# Side-chain replacements in a nanobody against an N-acetyltransferase family protein

The site on this bacterial N-acetyltransferase family protein posed a problem of mixed chemistry. A helix and a nearby loop offered greasy side chains interspersed with amides, carboxylates and backbone groups, so a binder had to cover nonpolar surface while accommodating polar neighbors. All structures and binding effects described here were computed rather than measured.

Target sequence: MKNKVEIIEATSADFHAIAMIYNEFIALGTATMDETLKTADDIAGWCQKFHDREKLYVLKEEDTTIGWGIIKRYSDREGYRFACETAVYITASQVGKGYGTMMKKHLIASCKKLNYKHLIAKIFANNKGSIAYNLNLGYTIVGTQQQIGFKNDRWQDVVIMQYIID

Starting nanobody (VHH): QVQLVESGGGSVQAGGSLRLSCAASGVTSSIFIMGWFRQAPGKQREFVAAINLIGGSTYYADSVKGRFTITRDNAKNTMYLQMDSLKPEDTAVYYCNAAAQLSKTKAKIYWGQGTQVTVSS

The predicted pose of the binder on its target:
């Protein structure tokens, strides 16, 4: 029997779950340059600062939050108004089940409705799974930023990927 | 506050086994992930294994899959790393860590002091 899965805009009731999922990646030192664990108040702080074209979504299986996705404006400079960054985080126990692809498709559709034309993804170079599923969605590789980050006494390369909405 | 104390390190011949322990004390009910990292001389610290304490899911670095097993004794607030089929390249200082959600406004990562593992060829 397949469980009900849905993607909806986050409310304050979701902020603790979002923080807990993000903290999995922070604690493991993967998929994010953030080093400080987050709380529900930190997620609330993100949302308080949101522009009306910035969005936070949760992916729920039944009533359990198992992932989240975010759309952030690329820059406050007016010339960048059609560019955004997207990111997806799925709880590690639920990866490999297509949920990341499902959320990214939702973010792409949301970005179209919000009148973005250029979507950016920043992916740790060693995350071959994330790179592969973004390629399958129509993202292309812009390049690799060598030694752009430093985390856990390790230089980290980041692949920049883009998706151009026609 | 959370305190972590590693034990079980030592010297062993290649092909041997060791079991590391990480005992947690303090506000241990706030811990949601415990894990092991290691750092060999002249190398960067690297992830070894982790366990999510809510669902029991485990994660392993590719270099240790099939050889190392992480477990938790919830009653004793102790995490274990069973290291089998040890190789000289497993030689390192092994650190345990714990991520704790102390409140809706406070979360922190705690580290142990480290325990030496030496595998001779």

Residues are numbered sequentially along each chain, not by an antibody scheme. Every replacement was made in the binder, on the running best, and compared with it.

## Round 1: N97M

Asn97 in CDR3 had no persistent contact with the target. With methionine there, predicted affinity increased, and N97M was kept. Met97 only grazed target Ala27, while binder Thr105 lost its packing against target Asp41, so the contacts did not explain the gain.

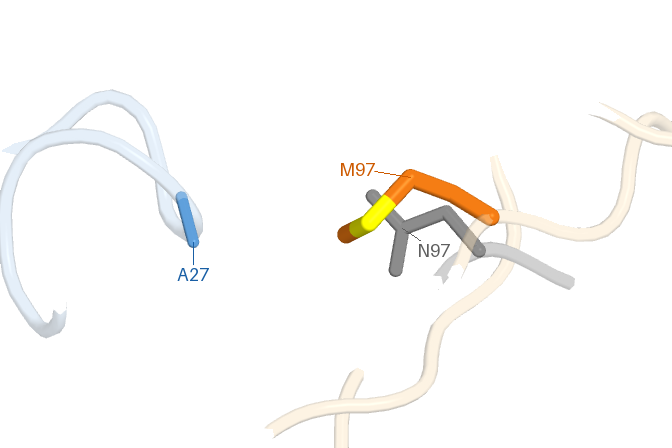
N97M near target Ala27, with the old side chain gray, the new one orange and target residues blue, as in all close-ups. The close-ups each come from a single predicted structure, whose polar contacts are dashed; a bond that most other predictions lack is treated as absent in the text.

## Round 2: F32Y

Phe32 in CDR1 lay against target Met20, Asn23 and Leu37. Tyrosine left predicted affinity about the same and was not adopted. It hydrogen-bonded to Asn23 but left Leu37. Binder Gln101 lost its own bond to Asn23, and binder Tyr59 gained one to target Glu24. These exchanges may have canceled out.

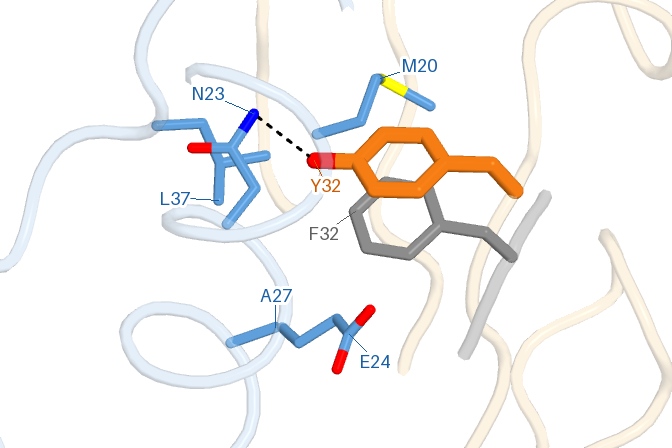
F32Y with target Met20, Asn23, Glu24 and Leu37.

## Round 3: T105S

Thr105 in CDR3 now only brushed target Thr39 and Asp41. The calculation favored serine, which was carried forward. Ser105 packed against Asp41, as did binder Lys104, which also gained a backbone-to-backbone hydrogen bond with it. Binder Gln101 reached target Thr39 but lost its bond to Asn23. Removing a methyl group probably let the loop settle closer.

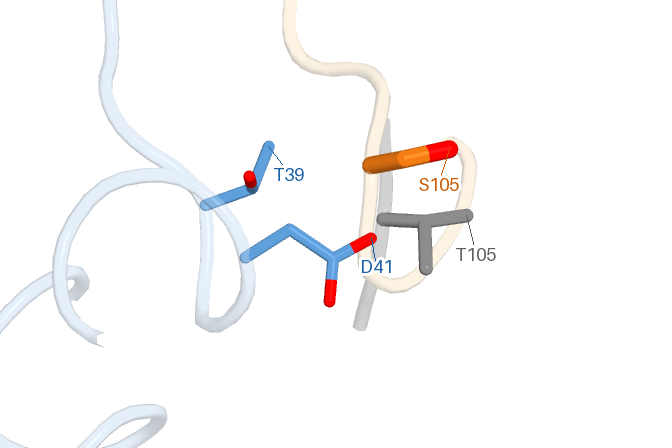
T105S with target Thr39 and Asp41.

## Round 4: F32M + I54L

Phe32 covered target Met20, Asn23 and Leu37, while Ile54 in CDR2 just reached Met20. The pair gave a predicted loss and was dropped. Met32 retained only Met20, and Leu54 made no lasting contact. Losing the broad aromatic face was a plausible cause, though neither replacement was tested alone.

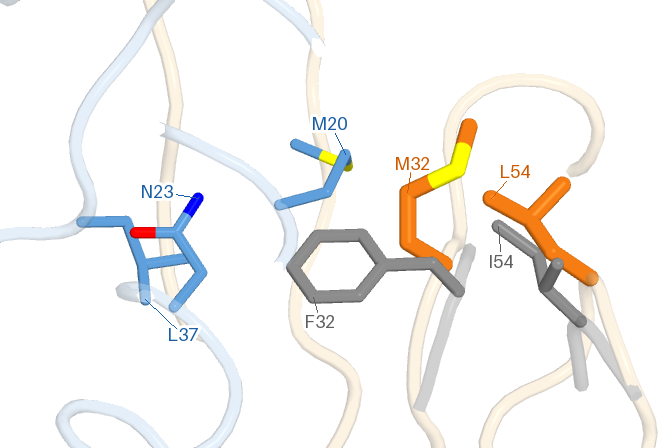
F32M + I54L with target Met20, Asn23 and Leu37.

## Round 5: S105R

Ser105 rested against target Asp41. Arginine decreased predicted affinity, so serine stayed. Arg105 formed a salt bridge with target Asp42, packed against Thr36 and bonded backbone to backbone with Leu37. However, the pose shifted, and binder Phe32 left target Met20 and Asn23. The new contacts apparently did not repay that disruption.

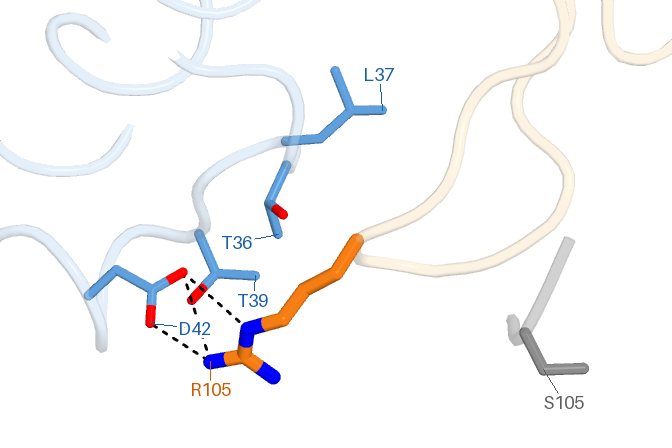
S105R with target Thr36, Leu37, Thr39 and Asp42, the old binder laid onto the new pose.

## Round 6: A99Y

Ala99 in CDR3 lightly touched target Ala27 and Leu37. Tyrosine was strongly disfavored by the calculation and discarded. No reliable binding pose emerged, perhaps because the space could not hold a ring.

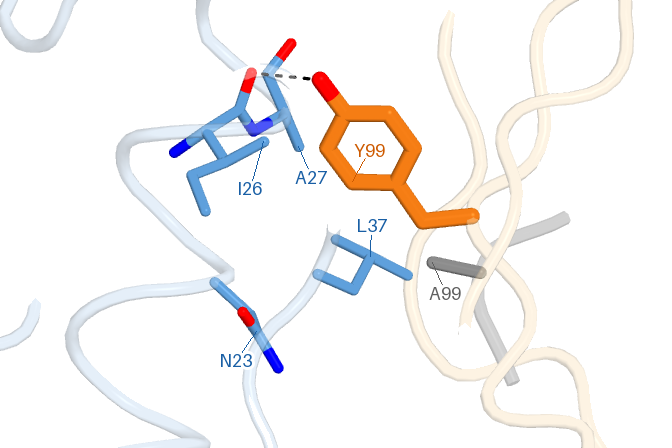
A99Y with target Asn23, Ile26, Ala27 and Leu37.

## Round 7: F32W + Y59Q

Phe32 contacted target Met20, Asn23 and Leu37, and Tyr59 in CDR2 lay against target Leu28 and Ala92. The predicted effect was positive, and both replacements entered the running best.

Trp32 spanned Met20, Asn23 and Glu24, while Gln59 only skimmed the tyrosine's former partners. Binder Gln101 traded its Thr39 contact for a renewed bond to Asn23. Binder Gln44 hydrogen-bonded to target Arg154, and binder Ala50 packed against Leu28. The larger ring may have suited the helix face, but the credit could not be divided between the replacements.

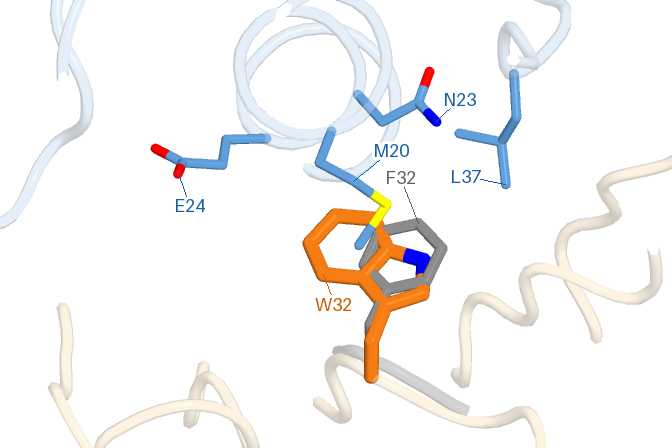
F32W with target Met20, Asn23, Glu24 and Leu37.

## Round 8: Q101M

Gln101 in CDR3 packed against target Met20 and hydrogen-bonded to Asn23 and the Lys38 backbone. Methionine brought a predicted loss and was set aside. It contacted Met20 and Thr39 but made neither bond, suggesting that its packing here did not make up for the amide.

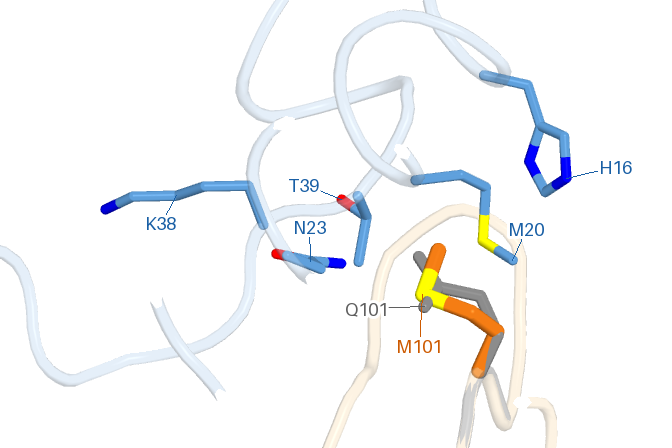
Q101M with target Met20, Asn23, Lys38 and Thr39.

## Round 9: Q101A

The same glutamine, linking target Met20, Asn23 and Lys38, was shortened to alanine. Predicted affinity fell sharply, and Gln101 remained. Ala101 scarcely reached Met20. Giving up packing as well as both hydrogen bonds probably made it costlier than methionine.

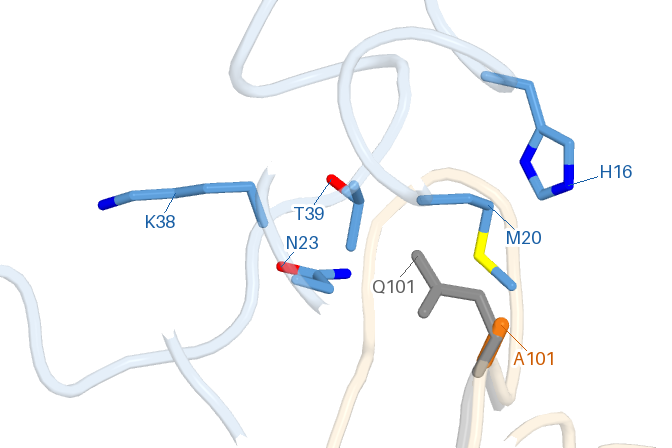
Q101A with target Met20, Asn23 and Lys38.

## Round 10: K104R + S105R

In CDR3, Lys104 used its backbone to bond to target Thr39 and Asp41, and both it and Ser105 packed against Asp41. Two arginines produced a large predicted loss and were not retained. Arg104 kept only the Thr39 bond, Arg105 made glancing contacts, and binder Gln44 lost its bond to target Arg154. Close fit seemed to matter more than added positive charge beside the aspartate.

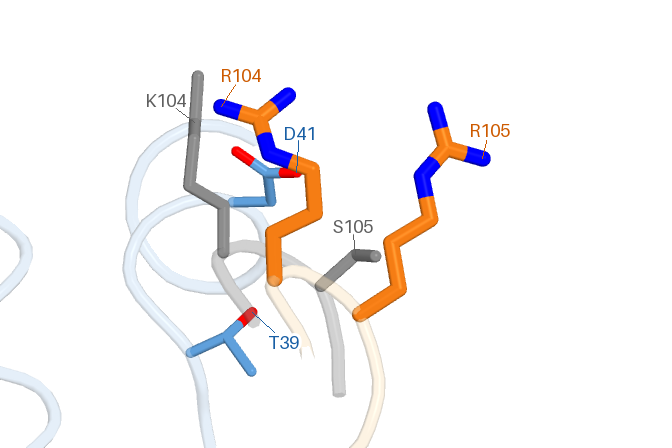
K104R + S105R with target Thr39 and Asp41.

## Round 11: I109W

Ile109 in CDR3 sat against target Leu37. The predicted effect of tryptophan was strongly negative, so isoleucine stayed. Trp109 packed against both Ala27 and Leu37, and binder Gln59 took over from Ala50 at target Leu28. These contacts did not account for the loss, though the bulky ring may have strained the fit.

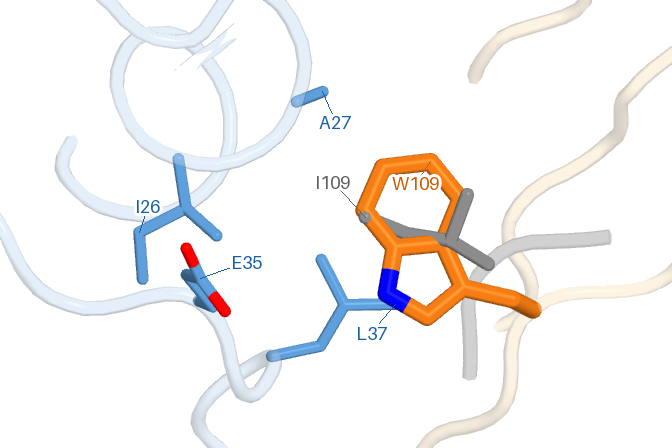
I109W with target Ile26, Ala27, Glu35 and Leu37.

## Round 12: S105T

Ser105, against target Asp41, was changed back to threonine. The calculation disfavored the reversal, and serine was retained. Thr105 still contacted Asp41, but binder Lys104 lost its backbone bond to that residue. This mirrored round 3 and supported the idea that the methyl group hindered the loop's approach.

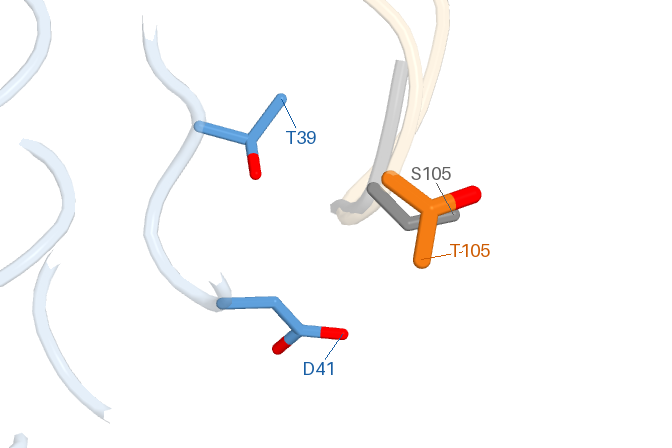
S105T with target Thr39 and Asp41.

## Round 13: I33L

Ile33 in CDR1 made only faint contact with target Ala27 and Leu28. Leucine yielded a predicted gain and joined the running best. Its contacts were equally faint, and binder Ala50 stopped packing against Leu28, leaving the gain unexplained by contacts.

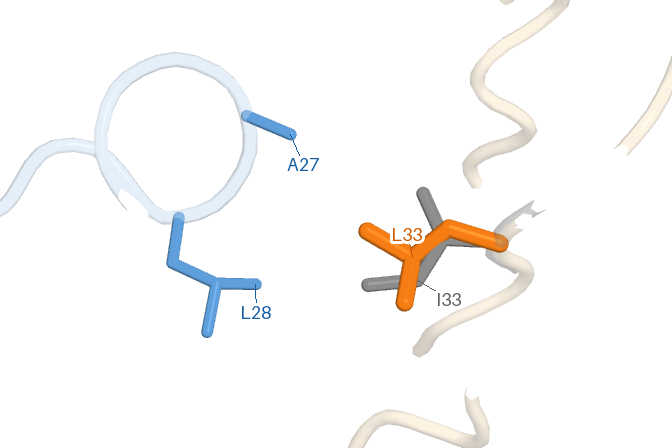
I33L with target Ala27 and Leu28.

## Round 14: A99P

Ala99 still only grazed target Ala27 and Leu37. Predicted affinity decreased with proline, which was not kept. Pro99 packed against both residues, and binder Ala50 regained target Leu28. The added contacts did not explain a loss, but proline's constrained backbone may have been awkward in this loop.

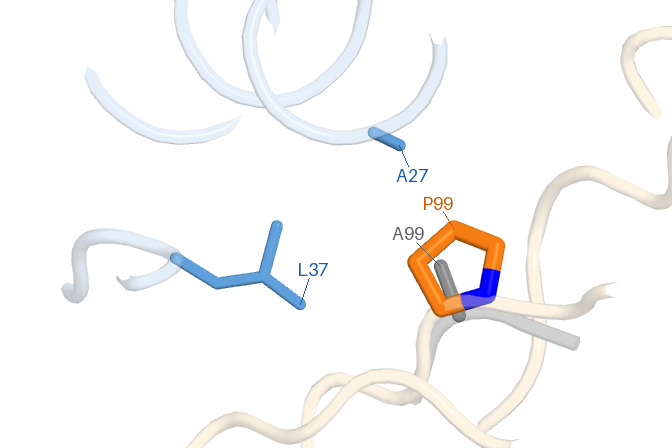
A99P with target Ala27 and Leu37.

## Round 15: I109L

Ile109 now packed against target Ala27 and Leu37. Leucine made essentially no predicted difference, and the running best stood. It kept both contacts, suggesting that either branching pattern fitted at this size.

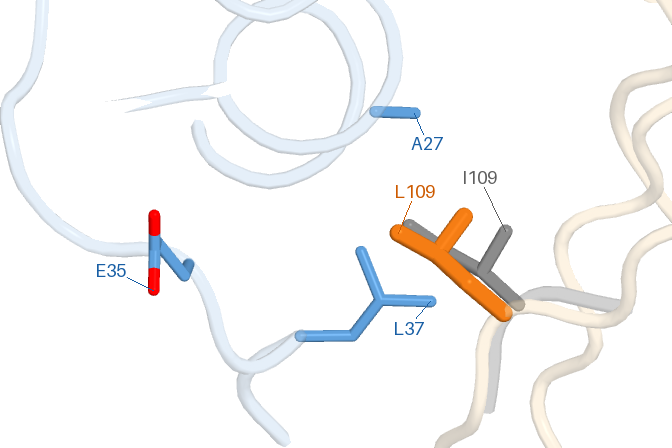
I109L with target Ala27, Glu35 and Leu37.

## Round 16: A99P + Q101M

Ala99 bordered target Ala27 and Leu37, while Gln101 contacted Met20 and bonded to Asn23 and Lys38. Although each replacement had been disfavored alone, the pair was about neutral in the calculation. It was not adopted.

Pro99 packed against Ala27, and Met101 against target His16, Ala19 and Met20. Binder Leu33 and Ala50 gained packing on target Leu28, and binder Ser57 on target Ser93, while Trp32 left Glu24. Proline may have redirected the loop so that new packing offset the missing hydrogen bonds.

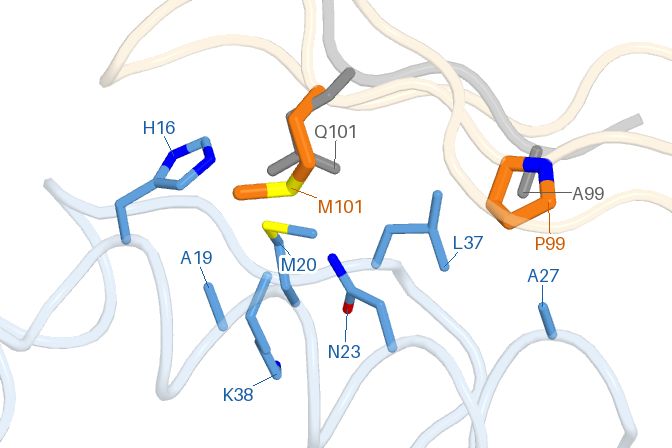
A99P + Q101M with target His16, Ala19, Met20, Asn23, Ala27 and Lys38.

## The resulting design

The overall best came from round 13 and carried F32W + I33L + Y59Q + N97M + T105S. Its predicted affinity was far above the starting design's, and its interface was modelled with confidence.

Final sequence: QVQLVESGGGSVQAGGSLRLSCAASGVTSSIWLMGWFRQAPGKQREFVAAINLIGGSTQYADSVKGRFTITRDNAKNTMYLQMDSLKPEDTAVYYCMAAAQLSKSKAKIYWGQGTQVTVSS

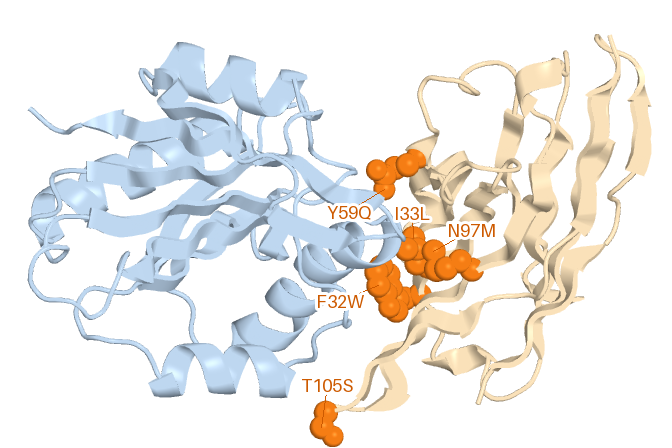
The whole final complex, with the target pale blue, the binder pale orange and side chains that differ from the start as orange spheres.

## What this target wants from a binder

Along the target helix, the predictions favored an aromatic residue at binder position 32 over Met20 and Asn23, with tryptophan adopted alongside Gln59. They favored glutamine at 101, whose amide linked target Asn23 to the Lys38 backbone. Methionine there broke even only when paired with Pro99.

At target Thr39 and Asp41, they favored backbone hydrogen bonds from binder position 104, with a small serine at 105. The nonpolar patch of target Ala27 and Leu37 suited alanine at 99 and isoleucine or leucine at 109, with binder Ala107 also covering Leu37. From the binder's framework, Phe37 and Phe47 covered target Leu28, and Gln44 met Arg154. Binder Met97 and Leu33 were also favored, for reasons the contacts did not reveal.

The predictions argued against large aromatics at 99 or 109, proline alone at 99, alanine at 101, and threonine or arginine at 105, even where arginine found a salt bridge.